Researcher: The target is an AraC family ligand binding domain-containing protein from Sharpea.

Target sequence: MLSQAILEKLLAFSDEEIDALNGKVNIDRSIYLDDEETIDARKILDEGALIGVRKHTRFMSYPAHKHNYIELMYVYSGTMTTTIDDHDIHLKTGQLLLVNQAIKHSIAPSGENDIIFNFIIKQEMLSFLSSVMGSEYKLNDFIFHSLYSSENI

Starting minibinder: MSENIDELLLKLFENDDDDDSRLFLGVLYILAESAKRYGGKEAEKYLKKLEKIVREYKEYFSEEDAEDLIAFLKSDENYRKKQ

Modelled complex:
């Protein structure tokens, strides 16, 4: 059974979410590399960590970006829409999307009841991930059979 | 332990200092559940591949966690049941 205390924490609005609801969207540039389009794993993860998890910030759009890590977006509750190469990907509760370091993507604003977890997986885990997911994310063919193409690898 | 993927993920998120192996265990459960949802011969092949990988990396996870995941991989049960 889900703890009421945990659920309340997940649904509580962060300062960023309150700002977004008031029309004050501020993209945090401090987590980007100097190219201003690539998010840097070293600025998100604790020193020495190979994997982390963060809750997605609701109510704001995310402009097209990429990262120097592998991201797994998992919809715990609600929905999420992301766009890759003009292809809209609509994720529902229980679905997931893996995005490698080469893929630029944007994210539509999510709502109050949309709870999404983002896993940050450093490239150092690549051999283990390749074993699990198949070479060059060919695993995507069945997990995301309708979501994205292996041609984006 | 009778946790579903939701309870596991929430516990991982709740803990301030999750280790890499526990977080990656959560990823493996998500991938397994997604394959079970998708179904078919391709998914069955993938679940068998995951079992081999989990056995190969048993020492990376606790022995109990690895055996629990292998049991889940072999079951007919979906971690997140379809409505």

Modeller: All the structures and binding effects here are computed estimates, which only experiments could confirm.

Researcher: What does p.Arg37Gly do in the binder's second helix?

Modeller: Predicted binding is unchanged, so the starting design remains the running best. Arg37 hydrogen-bonds to the backbone of the target's Thr93 and Gly94, while glycine makes no lasting contact. Those bonds appear dispensable, though binder Arg80 also comes to rest on target Tyr76.

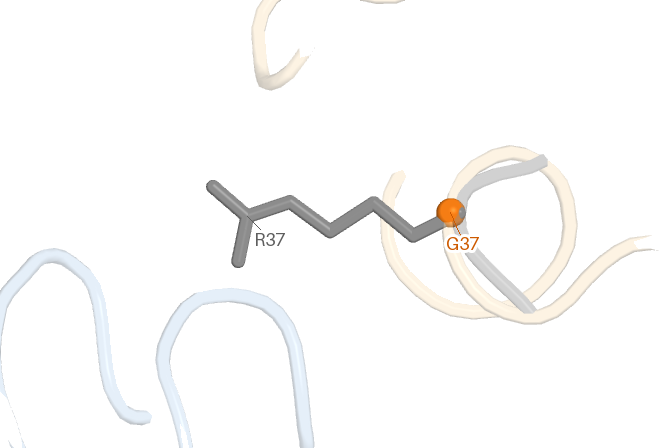
The p.Arg37Gly site, old binder overlaid on the new pose, with the old side chain gray, the new residue orange and no target residue (blue in the close-ups) near enough to draw. Throughout, dashed lines are the polar contacts of just the one model drawn; some don't hold up in repeat predictions, and the text doesn't count them.

Researcher: And p.Phe24His, in the same helix?

Modeller: Predicted binding is far weaker, and the swap is dropped. Phe24 lies against the target's Ile51, Met125 and Leu129, but with histidine no reliable complex emerges. A polar ring probably suits this oily patch poorly.

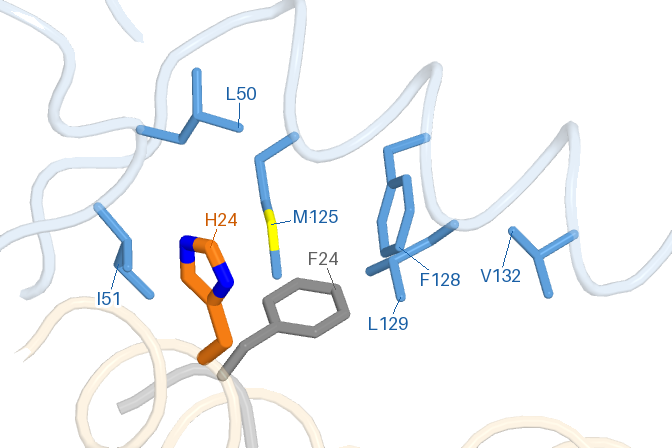
The p.Phe24His swap with target Ile51, Met125, Phe128 and Leu129.

Researcher: What about p.Tyr38Ile?

Modeller: It is predicted to be harmless, but isn't kept. Neither side chain holds a contact with the target in this pose. Binder Tyr60 leaves target Phe128 at no apparent cost.

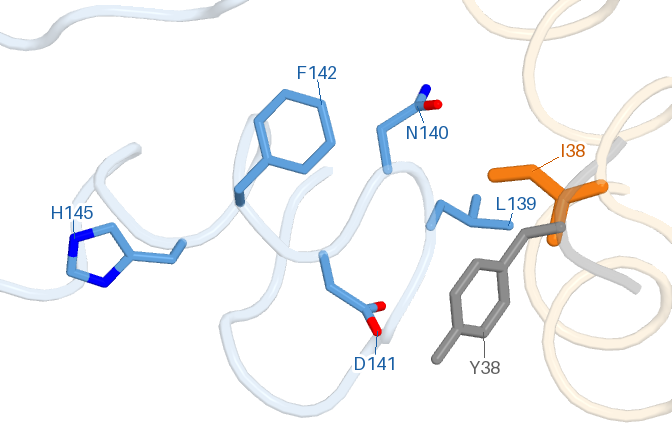
The p.Tyr38Ile swap near target Asp141 and Phe142.

Researcher: How does the mutant p.Glu7Leu/p.Asp20Leu fare?

Modeller: It is predicted to bind much more weakly and is discarded. Glu7, in the first helix, only grazes target Met1. Asp20, in the second, sits against target Leu50 and Ile51 and hydrogen-bonds to that Leu50's backbone. The mutant has no trustworthy pose. Leucine's side chain cannot hydrogen-bond, which makes position 20 the likelier cause, but the swaps aren't separated.

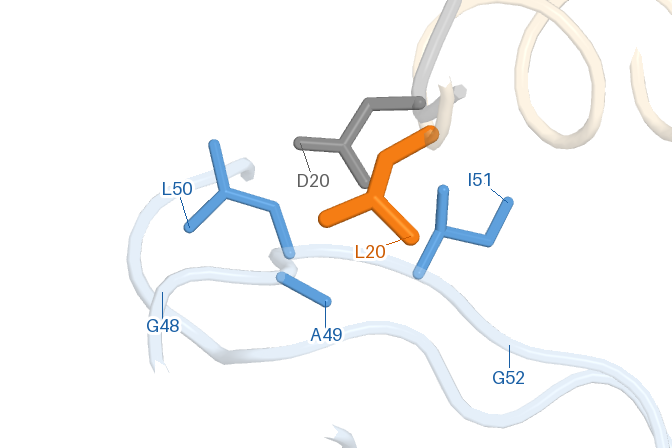
The p.Asp20Leu swap, laid onto the earlier design's pose, with target Ala49, Leu50 and Ile51.

Researcher: And p.Asp20Glu/p.Tyr38Met?

Modeller: Predicted binding stays level, and the running best stands. Glu20 preserves the hydrogen bond to target Leu50 and the packing there and on Ile51. Met38, like the tyrosine, forms no stable contact. Position 20 seems to accept extra length when the acidic group remains.

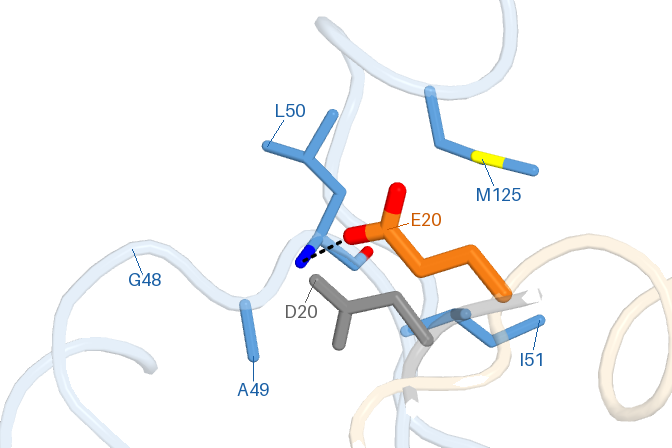
The p.Asp20Glu swap beside target Leu50 and Ile51.

Researcher: What happens with p.Glu7Gln alone?

Modeller: Predicted binding is unchanged, so it isn't adopted. The faint touch on target Met1 disappears, and binder Asp6 hydrogen-bonds to that residue's backbone. The charge at position 7 looks unnecessary, which fits suspecting position 20 in the double leucine mutant.

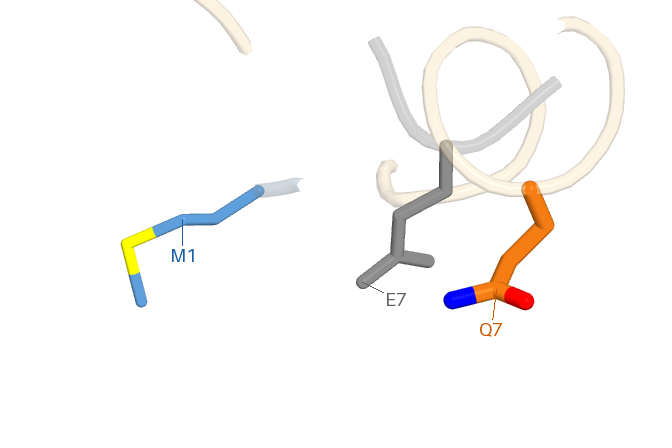
The p.Glu7Gln swap next to target Met1.

Researcher: What of p.Leu28Lys, in the second helix?

Modeller: It is expected to hurt badly and is rejected. Leu28 has no persistent target contact, yet the lysine mutant finds no dependable pose, so contacts alone don't explain it. Lysine may put a charge too near the target's nonpolar Phe128 and Val132, or disturb the binder's own fold.

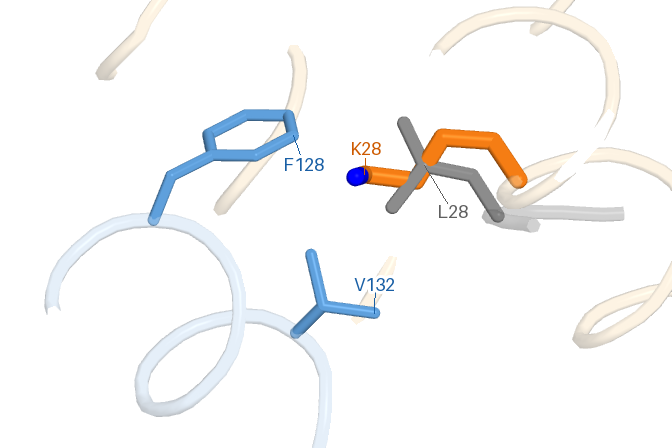
The p.Leu28Lys swap with target Phe128 and Val132.

Researcher: How about p.Asp6Leu/p.Leu31Arg?

Modeller: There is no real change in predicted binding, and neither is kept. Leu6 retains the aspartate's contact with target Tyr76 and adds Ser3 and Ile6. Leu31 only brushes target Leu96 and Ile143, whereas Arg31 lies along Val132 and Met133, hydrogen-bonding to the latter's backbone. However, the binder shifts, its Phe24 losing target Leu129 and its Tyr46 losing Phe142. Gains and losses may cancel.

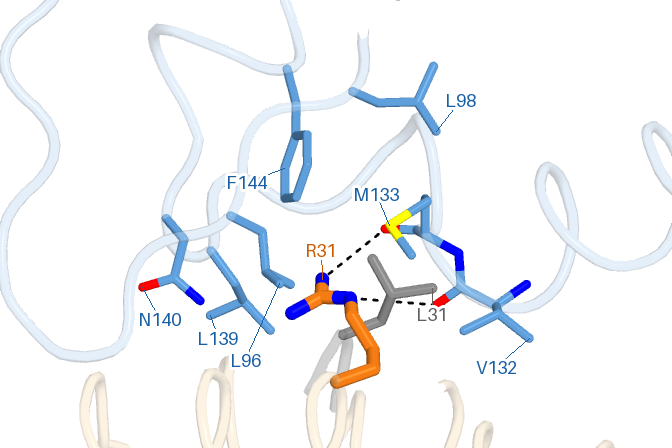
The p.Leu31Arg swap among target Leu96, Val132 and Met133.

Researcher: And p.Phe13Tyr/p.Glu33Arg?

Modeller: The pair is predicted to be harmless, without displacing the running best. In the first helix, Tyr13 keeps the phenylalanine's contacts with target Lys55 and Phe117 but trades Val53 for Leu10. Arg33 hydrogen-bonds to target Tyr74, where glutamate had no steady partner. A new hydrogen bond need not pay, perhaps because exposed polar groups are already satisfied by water.

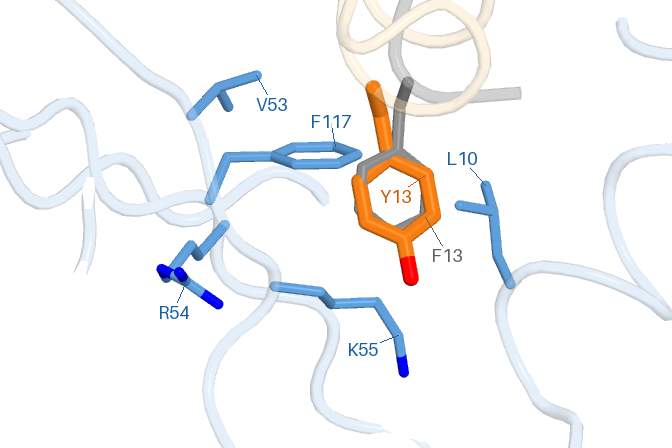
The p.Phe13Tyr swap with target Leu10, Val53, Lys55 and Phe117.

Researcher: What does p.Tyr46Ala do in the third helix?

Modeller: It leaves predicted binding about the same and isn't retained. The pose shifts, and alanine still reaches target Phe142, as the tyrosine does. The ring seems optional here, possibly because the binder can resettle.

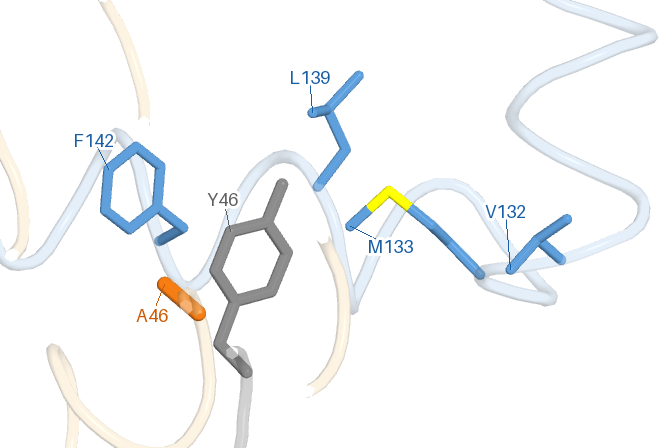
The p.Tyr46Ala swap near target Val132, Met133 and Phe142.

Researcher: What about p.Ile5Glu/p.Arg37Ser?

Modeller: Predicted binding is reduced, so both are dropped. Glu5 loses the isoleucine's light touch on target Tyr74, and Ser37 loses the arginine's hydrogen bonds to Thr93 and Gly94. Since glycine at 37 is tolerated, suspicion falls on putting a charge in place of nonpolar Ile5, though that swap is not seen alone.

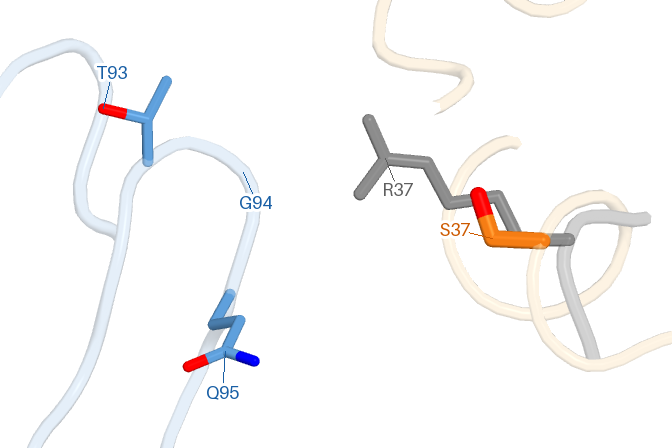
The p.Arg37Ser swap beside target Thr93, Gly94 and Gln95.

Researcher: And the mutant p.Tyr60Phe/p.Arg80Ala?

Modeller: Predicted binding holds steady, as does the running best. Position 60, in the third helix, lets go of target Phe128. Position 80, in a loop, loses its hydrogen bond to target Tyr76's backbone, and the pose moves. Neither contact appears essential.

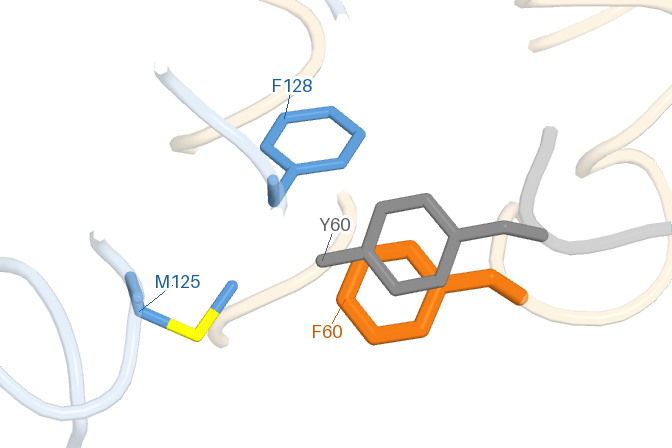
The p.Tyr60Phe swap near target Met125 and Phe128.

Researcher: How does p.Val27Asp/p.Glu42Ser come out?

Modeller: It is predicted to be very harmful and is set aside. Val27, in the second helix, rests on target Phe119, while Glu42, in the third, has no lasting target contact. The mutant yields no credible complex. Burying a carboxylate against an aromatic ring would be costly, so Asp27 is the probable cause, although Ser42 cannot be excluded.

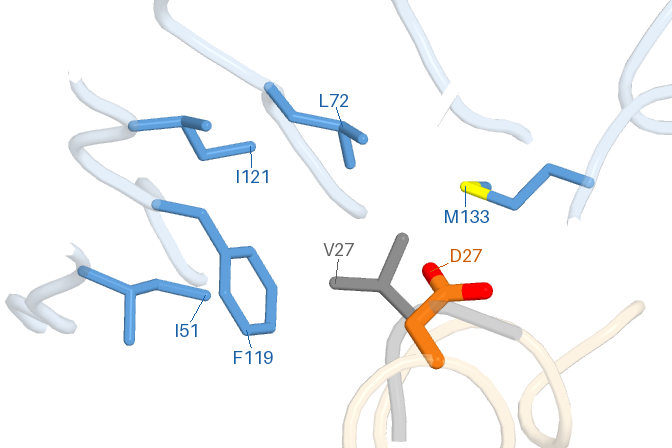
The p.Val27Asp swap among target Ile51, Leu72, Phe119 and Ile121.

Researcher: What about p.Ile30Val, in the second helix?

Modeller: Predicted binding is improved, and this mutant becomes the running best. Valine touches the same target residues as isoleucine, Tyr74 and Phe119. The gains are nearby: binder Leu31 now meets target Leu96 and Met133, and binder Ser34 hydrogen-bonds to the backbone of Gly94, although binder Tyr60 leaves Phe128. Removing a methyl group may let the helix settle closer while keeping the site nonpolar.

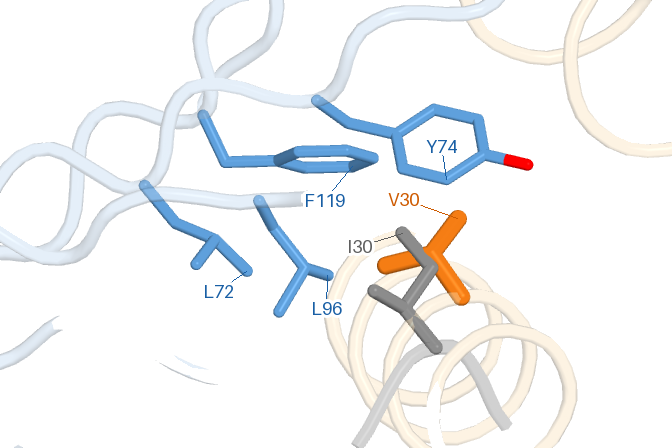
The p.Ile30Val swap with target Leu72, Tyr74, Leu96 and Phe119.

Researcher: With Val30 in place, what does p.Leu23Asn/p.Lys49Arg do?

Modeller: It is predicted to bind more tightly, so both swaps join the running best. Leu23, in the second helix, lies on Ile51 and Val53 of a target strand. Asn23 lies on Ile51 and Gly52 and hydrogen-bonds to Ile51's backbone, as suits an amide beside an exposed strand. In the third helix, Arg49 rests on target Val132, where lysine hydrogen-bonded to Ser131's backbone. Binder Asp18 also gains contacts with target Leu45 and Asp46, while binder Asp20 and Leu28 lose some packing. The credit can't be divided between the swaps.

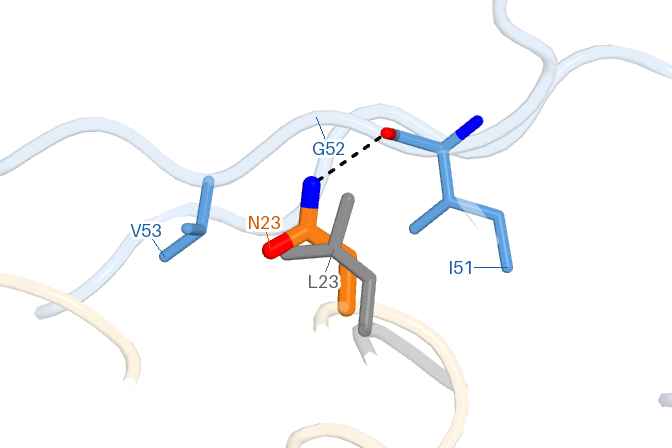
The p.Leu23Asn swap along target Ile51, Gly52 and Val53.

Researcher: And p.Tyr46Phe on that background?

Modeller: Predicted binding is unchanged, so tyrosine stays. It now touches target Val132, Phe142 and Ile143. Phenylalanine keeps these and adds Met133, and binder Lys45 forms a salt bridge with target Glu136, for no net benefit. Together with the earlier alanine, this suggests that position 46 is permissive.

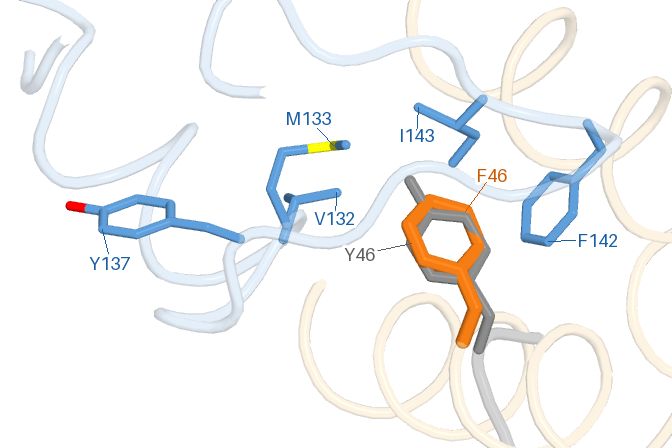
The p.Tyr46Phe swap among target Val132, Met133, Phe142 and Ile143.

Researcher: What happens with p.Asp18Gly/p.Ala43Ser?

Modeller: The pair is predicted to be harmless, but isn't carried forward. Asp18, in a binder loop, touches target Leu45, Asp46 and Ala49, hydrogen-bonds with Asp46 and forms a salt bridge with Arg54. Glycine loses all that, and Ser43 loses the alanine's slight contact with target Phe142. Asp18 also sits close to the negative charge of Asp46, so relieving that repulsion may offset the losses.

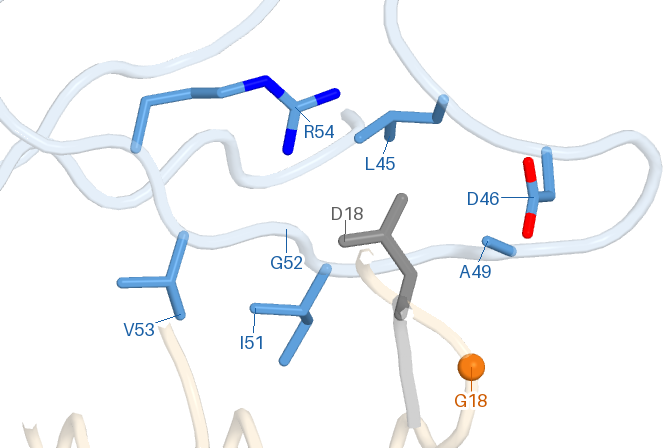
The p.Asp18Gly swap with target Leu45, Asp46, Ala49 and Arg54.

Researcher: How about p.Phe13Val/p.Phe24Leu?

Modeller: Predicted binding is stronger, making this the running best. Val13 keeps the ring's contacts with target Val53, Arg54, Lys55 and Phe117, giving up only Leu10. Leu24 touches target Ile51, Met125 and Phe128, just as Phe24 does by this stage. In the first helix, binder Asp6 and Glu7 gain target Ile6, and binder Leu9 gains Phe117. Smaller side chains may let that helix sit closer, though neither swap is isolated. Set beside histidine, leucine suggests that position 24 needs nonpolar character more than a ring.

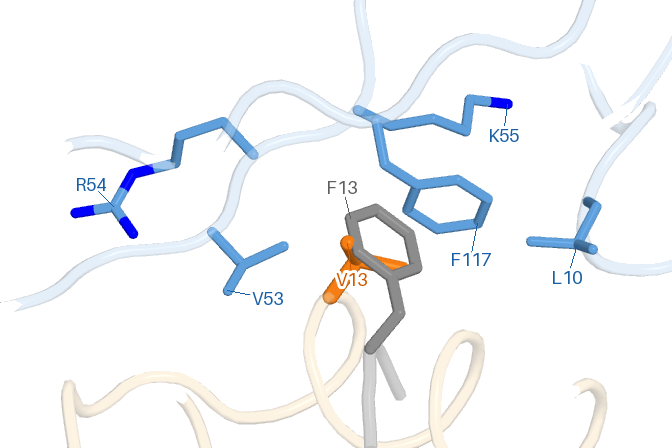
The p.Phe13Val swap with target Leu10, Val53, Arg54, Lys55 and Phe117.

Researcher: And p.Leu28Phe?

Modeller: Predicted binding is about the same, so leucine remains. It only skims target Phe128 and Val132, whereas the ring settles against Phe128. Binder Val27 and Tyr57 also pick up that residue, but binder Leu31 loses Met133. Given the lysine result, position 28 seems to need a nonpolar side chain, with no reward for extra bulk.

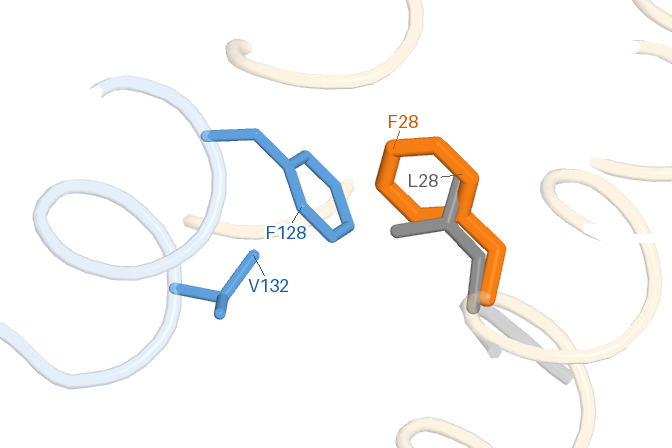
The p.Leu28Phe swap beside target Phe128 and Val132.

Researcher: Which design is best overall?

Modeller: The one carrying p.Phe13Val/p.Leu23Asn/p.Phe24Leu/p.Ile30Val/p.Lys49Arg. Its predicted binding is far stronger than the starting design's, and its interface is modelled with confidence.

Final sequence: MSENIDELLLKLVENDDDDDSRNLLGVLYVLAESAKRYGGKEAEKYLKRLEKIVREYKEYFSEEDAEDLIAFLKSDENYRKKQ

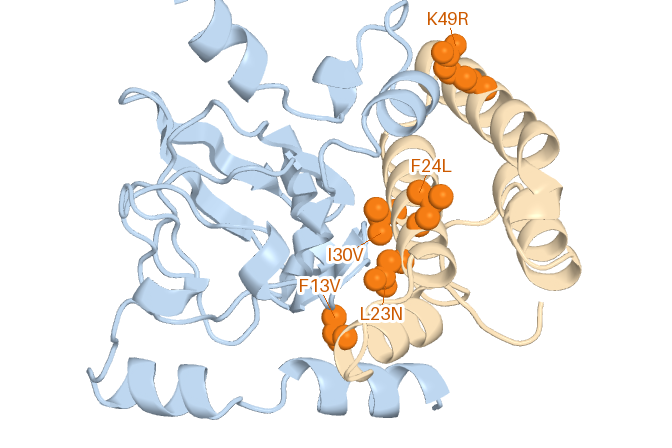
The whole final complex, with the target pale blue, the binder pale orange and the side chains that differ from the start as orange spheres.

Researcher: So what does this target want from a binder?

Modeller: The predictions favor compact nonpolar side chains along the binder's second helix. Leu24 covers target Ile51, Met125 and Phe128, Val27 meets Phe119, and Val30 fits against Tyr74, Leu96 and Phe119. Flanking them, binder Val13 lies on the target strand from Val53 to Lys55, and the third helix covers Phe128, Val132 and Phe142. Trimming is favored at position 30, and at 13 and 24 as a pair.

Beside the target's Leu50 and Ile51, they favor polar groups that can hydrogen-bond to backbone: aspartate or glutamate at binder position 20, and asparagine at 23, whose predicted gain comes together with Arg49. Binder positions 18, 37, 38, 46, 60 and 80 look tolerant, and extra contacts alone are no guide to a gain.

They disfavor histidine at 24 and lysine at 28. On the less certain evidence of paired swaps, they also argue against aspartate at 27, leucine at 20 and glutamate at 5.